The target is acyl carrier protein from Actinomyces.

Target sequence: MAEQSNDDVLAVITQIVSEESGVDAEDITRSTTFAQDLDVDSLGLLTIATQVEERFGVALDDSLIPTLPTVGALVDLVTAKRA

Starting binder: SLEEFVRRALRFQLYAARPPDMSREEAEAAIEIMERKLESPEYRSALAELAERGGLSEPEIRREIQRILDPLVREFAEIASSPEARREAIRIAQ

Modelled complex:
């Protein structure tokens, strides 16, 4: 599992975000914003984060998650936790 | 569980509500005080009743969770608005 690329993390997170937001995965990119593009509120973002933690076996800092503006920021946070 | 999610949601919303001039130490202290309140019998009972209630859509459940959290977020904001209250929170949390 150490070989998973940033692209593999992006793909998995994109699917989770697609399921929570109802936006098709193909319309989600690294620059997609949670609040503006996806209309995801704070509880929705926490739901996404919880699923991401479970899927990747990582723990994300509650103080950092609310500051994440985009899907790409979440990918980078997860990638950093796995390194 | 619903209790674990709500406890985490509280921390999440309080960190989001933290003003830039509130230190991490002050924020952690105030958050701990709010968490202690969430664990009171009254809040535990409210969460248990929500968990047992059927027929709620996901948005309705989130709205009920927010109704439970709102007083605590409001009290946190009151603490955050006053340097004296921030210092008192540190003393109480110790």
């Amino acid at each position: 599992m150490a070989e998973q690329s940033n692209d593999d993390v992006l793909a998995v997170i994109t699917q989770i975000v697609s399921e929570e937001s109802g936006v098709d995965a193909e319309d989600i990119t690294r620059s997609t914003t949670f609040a503006q593009d996806l209309d995801v509120d704070s509880l929705g973002l926490l739901t996404i984060a919880t699923q991401v933690e479970e899927r990747f076996g990582v723990a994300l800092d509650d103080s950092l998650i609310p500051t994440l503006p985009t899907v790409g920021a979440l990918v980078d946070l997860v990638t950093a936790k796995r390194a | 569980s619903l209790e674990e999610f709500v406890r985490r949601a509280l921390r999440f919303q309080l960190y989001a509500a933290r003003p830039p001039d509130m230190s991490r130490e002050e924020a952690e202290a105030a958050i701990e005080i709010m968490e202690r309140k969430l664990e009171s019998p009254e809040y535990r009972s409210a969460l248990a009743e929500l968990a047992e209630r059927g027929g709620l859509s996901e948005p309705e459940i989130r709205r009920e969770i927010q109704r439970i959290l709102d007083p605590l977020v409001r009290e946190f904001a009151e603490i955050a608005s006053s340097p004296e209250a921030r210092r008192e929170a540190i003393r109480i949390a110790q």

Every structure and outcome here reflects a computed view of the interface, not a laboratory measurement.

What happens when the binder takes R8I and R62E together? Its R8, on helix 1, lies against the target's L46 and D62, forms salt bridges with E53 and D62, and hydrogen-bonds to the backbone of L60. Its R62, on helix 4, pairs with the target's E20, rests on L43 and hydrogen-bonds to T47. Predicted affinity falls relative to the starting binder, which remains the baseline. The variant cannot be placed reliably on the target. Removing positive charges that face acidic residues is a plausible cause, though the two effects cannot be separated.

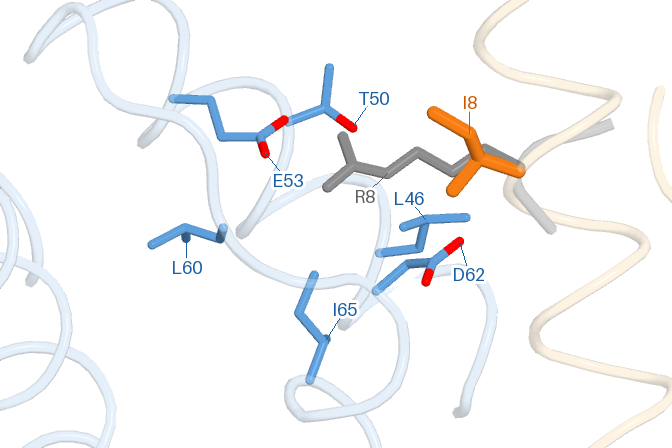
R8I, with the old side chain in gray, the new one in orange, and target residues including L46, E53 and D62 in blue. The close-ups each come from a single predicted structure, whose polar contacts are dashed; a bond that most other predictions lack is treated as absent in the text.

How does R8M fare alongside F12I? The binder's R8 reaches the target's E53 and D62, while its F12, one helical turn along, sits against the target's S42, L45, L46, I65 and P66. The calculation disfavors this design and gives it no dependable binding position. Methionine cannot form salt bridges, and branched isoleucine may fit the nonpolar patch poorly, so either substitution could be responsible.

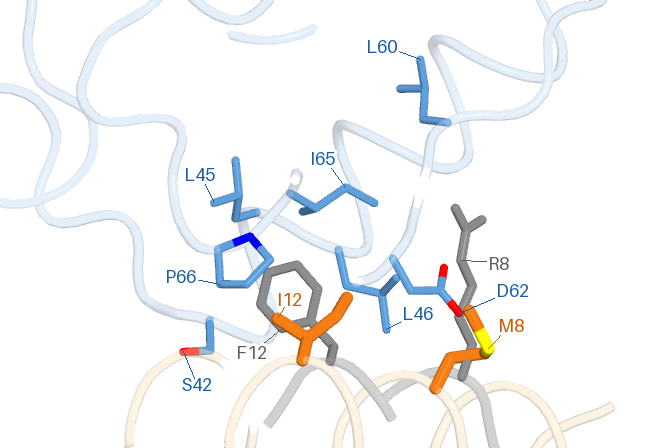
F12I and R8M beside target residues including L45, L46, D62, I65 and P66.

What about F5L with Y15R? Both positions are on the binder's helix 1, where F5 touches the target's L46 and Y15 touches the target's S63. This design is expected to be a weaker binder than the baseline. Its placement is too uncertain to show whether the smaller side chain at 5 or the added charge at 15 matters more.

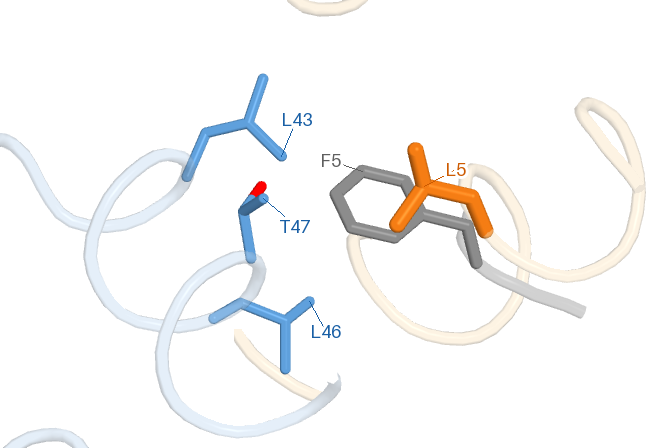
F5L near the target's L43, L46 and T47.

What does A9Q do on its own? The binder's A9, on helix 1, only grazes the target's L43 and L46. Predicted binding is reduced, and no clear docking arrangement emerges. Glutamine is longer and more polar than alanine, and there may be too little room for it beside these leucines.

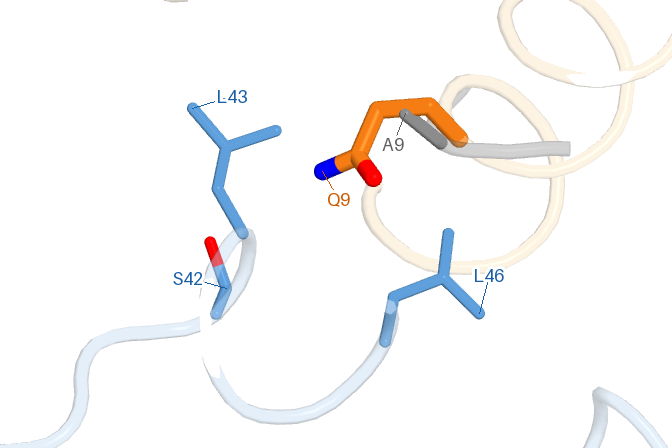
A9Q near the target's S42, L43 and L46.

And a nonpolar side chain there, as in A9M? The substitution again replaces the small methyl group next to the target's L43 and L46. The modelled interface deteriorates, leaving the binder without a well-defined position. Methionine generally suits leucine neighbors, so size looks a likelier obstacle than polarity.

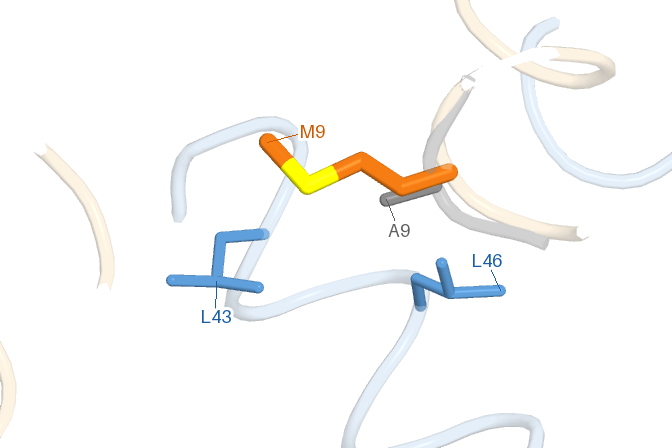
A9M with the target's L43 and L46.

How does A9Y compare with the baseline? Here an aromatic ring replaces the alanine that brushes the target's L43 and L46. Predicted affinity falls, and the new contacts cannot be read with confidence. Three chemically different, larger residues share this result, which suggests that alanine lets helix 1 approach the target closely.

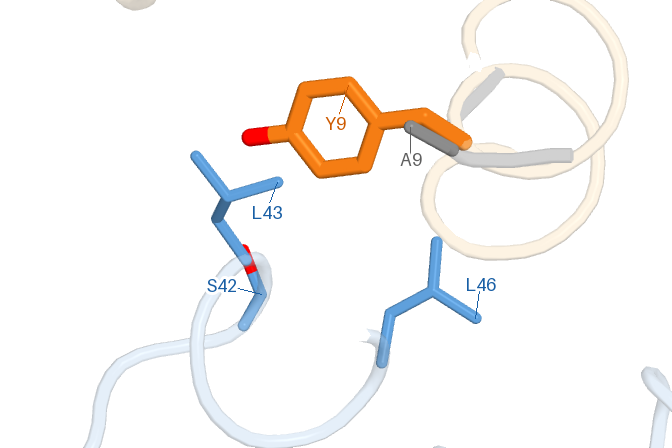
A9Y next to the target's S42, L43 and L46.

What comes of combining F12Y and Y15S? The binder's F12 occupies the patch around the target's L46 and I65, and its Y15 leans on the target's S63. Predicted binding is essentially unchanged, and the baseline is kept. Y12 retains contact with the target's S42, L46, I65 and P66, loses L45, and adds a hydrogen bond to the S42 backbone. S15 makes no lasting contact. The two substitutions may each matter little, or they may offset each other.

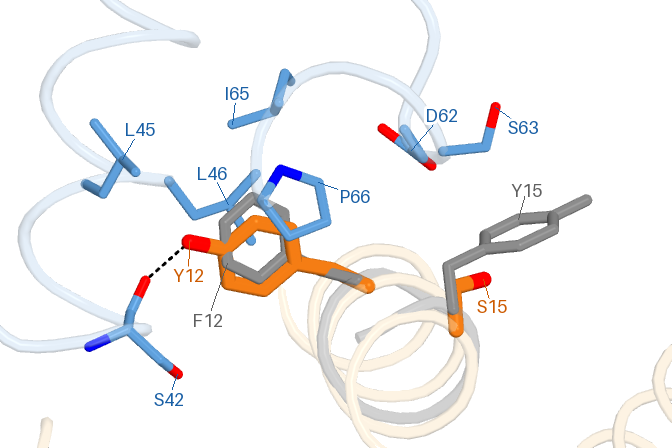
F12Y and Y15S with target residues including S42, L46, S63, I65 and P66.

What if position 15 changes alone, through Y15N? This removes the binder's ring from beside the target's S63. The calculation rates the design about level with the baseline, so the substitution is not carried forward. N15 has no persistent contact with the target, implying that the tyrosine's contact contributes little in the starting binder.

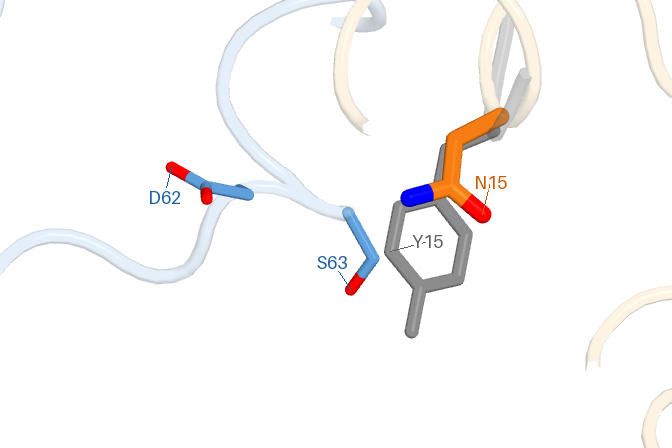
Y15N near the target's D62 and S63.

What is the effect of E3F with R18L? The binder's E3 is on helix 1 and its R18 is in a loop, and neither touches the target consistently. The design is expected to be a stronger binder and becomes the baseline, with both substitutions carried forward. Neither new residue makes steady contact either, although the binder's F12 gains contact with the target's D62 and loses it with S42. These contacts do not explain the gain. An indirect effect on how helix 1 sits is possible, and neither substitution can be credited alone.

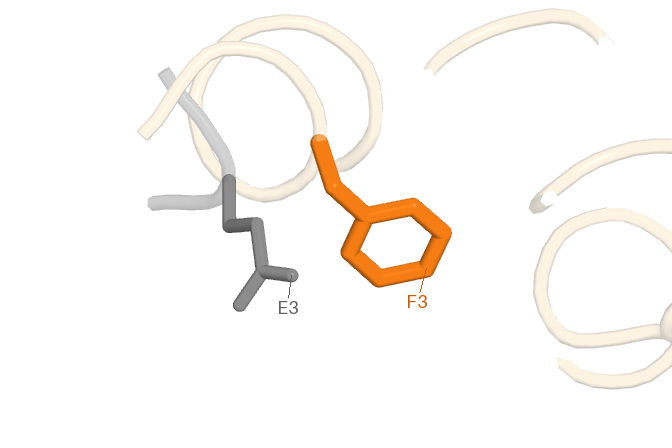
E3F, with no target residue close enough to be drawn.

How does this baseline respond to Y15L? The binder's Y15 now lies against both D62 and S63 of the target. The modelled interface deteriorates. Leucine touches the same two residues, but the binder's R11 loses a salt bridge to the target's D62, and its F12 trades contact with D62 for the target's S42. Since asparagine is tolerated at 15 in the starting binder, the cost may come from this disturbance of the neighbors more than from losing the ring.

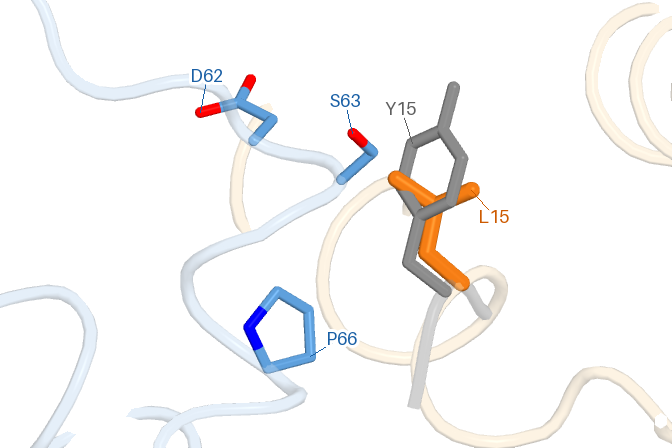
Y15L beside the target's D62, S63 and P66.

What follows from R62V by itself? The binder's R62 ties helix 4 to the target through the E20 salt bridge, the T47 hydrogen bond and contact with L43. Predicted affinity falls. Valine only skims the target's L43; in addition, the binder's Q13 loses its hydrogen bond to the target's S42, and the binder's I65 comes away from L43. Arginine's reach and charge probably help to seat the surrounding interface as well.

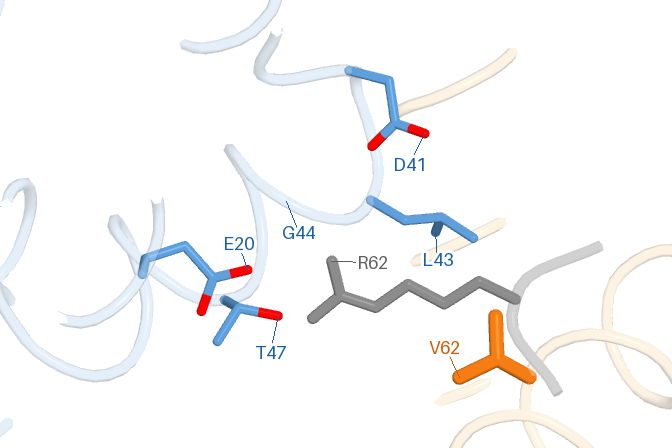
R62V with target residues including E20, L43 and T47.

Where do R8P and Q13K together lead? In the baseline, the binder's R8 contacts the target's L46 and pairs with E53 and D62, while its Q13, also on helix 1, hydrogen-bonds to the target's S42. Predicted binding is sharply reduced, with no trustworthy model of the complex. Proline removes the charge and tends to disrupt helices, which could account for the loss, but lysine at 13 may contribute too.

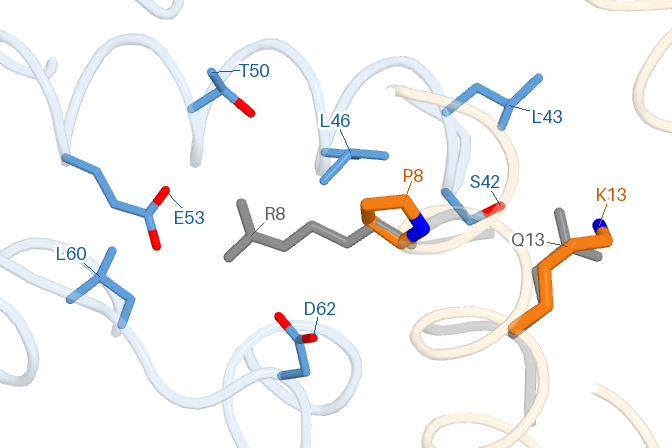
R8P and Q13K, with the variant laid onto the earlier design's pose, near target residues including S42, L46, E53 and D62.

What does F12M bring? The ring of the binder's F12 currently meets the target's L46, D62, I65 and P66. Predicted affinity rises substantially, and this design becomes the baseline, adding F12M to E3F and R18L. Methionine nestles against the target's S42, L46, I65 and P66. The partners are much the same, so they alone do not explain the size of the gain. A flexible, unbranched side chain may follow this mostly nonpolar surface more closely than a rigid ring does.

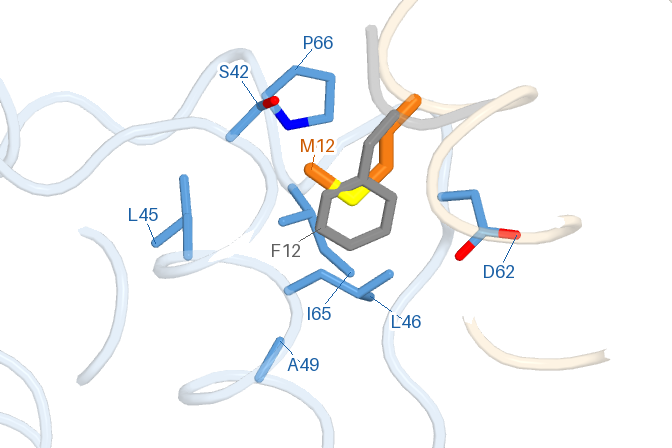
F12M among target residues including S42, L46, I65 and P66.

How does E58A play out? The binder's E58, on helix 4, sits close to the target's E20, bringing two negative charges together. The substitution is disfavored by the calculation, so glutamate stays. A58 makes no regular contact with the target. Relieving a repulsion would ordinarily be expected to help, and the contacts offer no explanation for this result.

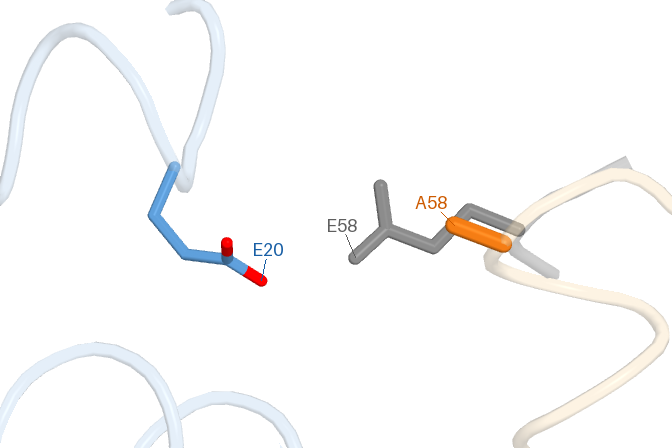
E58A and the target's E20.

What if the arginines at 8 and 62 give way to other polar residues, through R8H and R62N? The binder's R8 engages the target's L46, E53, L60 and D62, and its R62 engages the target's E20, L43 and T47. The modelled interface deteriorates markedly. H8 still touches the target's L46 and D62 and hydrogen-bonds to D62, while N62 keeps only the target's L43. The salt bridges at both positions are gone, suggesting that shorter, largely neutral side chains are poor stand-ins, though each one's share is unknown.

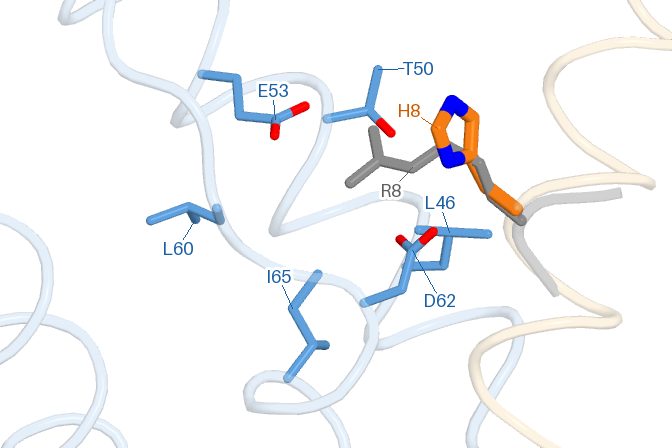
R8H near target residues including L46, E53, L60 and D62.

What does R8L do as a single substitution? The binder's R8 lays its side chain against the target's L46 and offers its charged tip to the target's E53, D62 and L60 backbone. This design is expected to be a much weaker binder, and its position on the target is unresolved. Leucine can supply nonpolar surface but neither salt bridges nor side-chain hydrogen bonds, so those polar links appear central to the arginine's role.

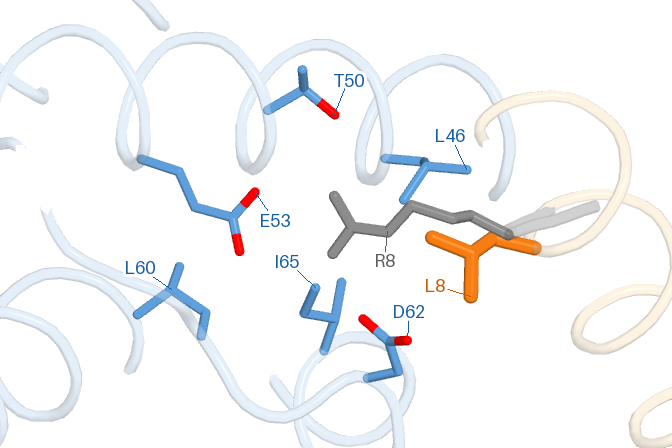
R8L with target residues including L46, E53 and D62.

And reversing the charge, with R8E? The arginine being replaced pairs with the target's acidic E53 and D62. Predicted affinity falls steeply, and the calculation settles on no reliable arrangement. Glutamate would probably repel the residues that arginine attracts, consistent with the poorer prediction for every design that replaces R8.

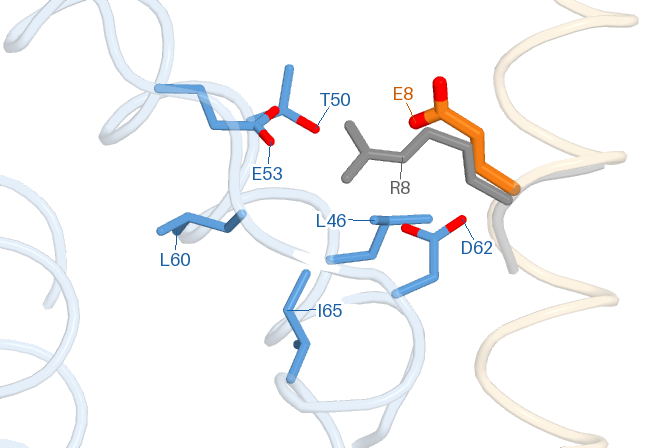
R8E beside target residues including E53, L60 and D62.

What happens with M12W? The binder's M12 rests against the target's S42, L46, I65 and P66. The calculation strongly disfavors the substitution, and methionine is retained. Tryptophan touches the target's L45, L46, A49, D62 and I65 and hydrogen-bonds to D62, but gives up S42 and P66. Its bulky rings likely force a less suitable fit, for which the new contacts do not compensate.

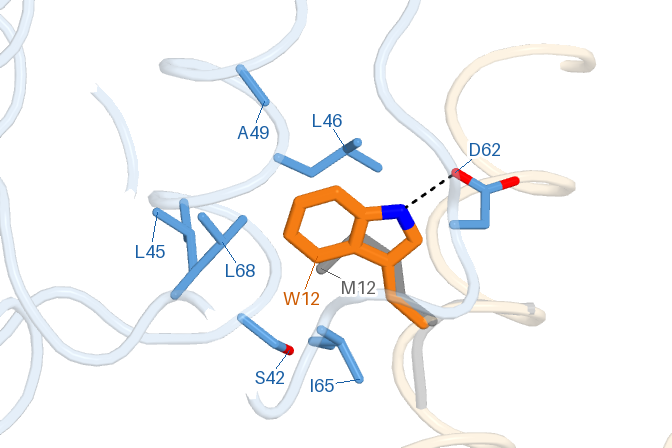
M12W among target residues including L45, L46, A49, D62 and I65.

Which design comes out best overall? It is the one carrying E3F, F12M and R18L. Its interface is modelled with confidence, and it is expected to be a much stronger binder than the starting design.

Final binder: SLFEFVRRALRMQLYAALPPDMSREEAEAAIEIMERKLESPEYRSALAELAERGGLSEPEIRREIQRILDPLVREFAEIASSPEARREAIRIAQ

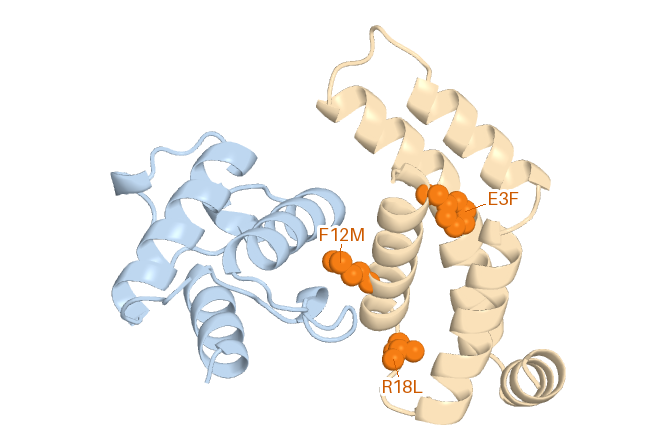
The whole final complex, with the target in pale blue, the binder in pale orange, and the side chains that differ from the start as orange spheres.

What, then, does this target want from a binder? The predictions favor long, positively charged side chains facing its acidic residues, together with a close nonpolar fit. On the binder's helix 1, that means arginine at 8 for the target's E53, D62 and L60 backbone, supported by the binder's R11, which also pairs with D62. On helix 4, it means arginine at 62 for the target's E20, L43 and T47. At binder position 12, flexible methionine is the most favored of the residues tried against the target's S42, L46, I65 and P66, while position 9 does best as a small alanine.

The modelled interface is completed by the binder's F5 on the target's L46, its Q13 on S42, its Y15 on S63, its A16 on P66 and its I65 on L43. Of these, only Y15 is changed alone, and asparagine is tolerated there in the starting binder. Away from the contacts, the binder's F3 and L18 are favored as a pair, for reasons that remain unclear.

The predictions argue against replacing the binder's R8 or R62, enlarging A9, or putting tryptophan at 12 or leucine at 15. They also disfavor exchanging its E58 for alanine, despite the like charge nearby on the target.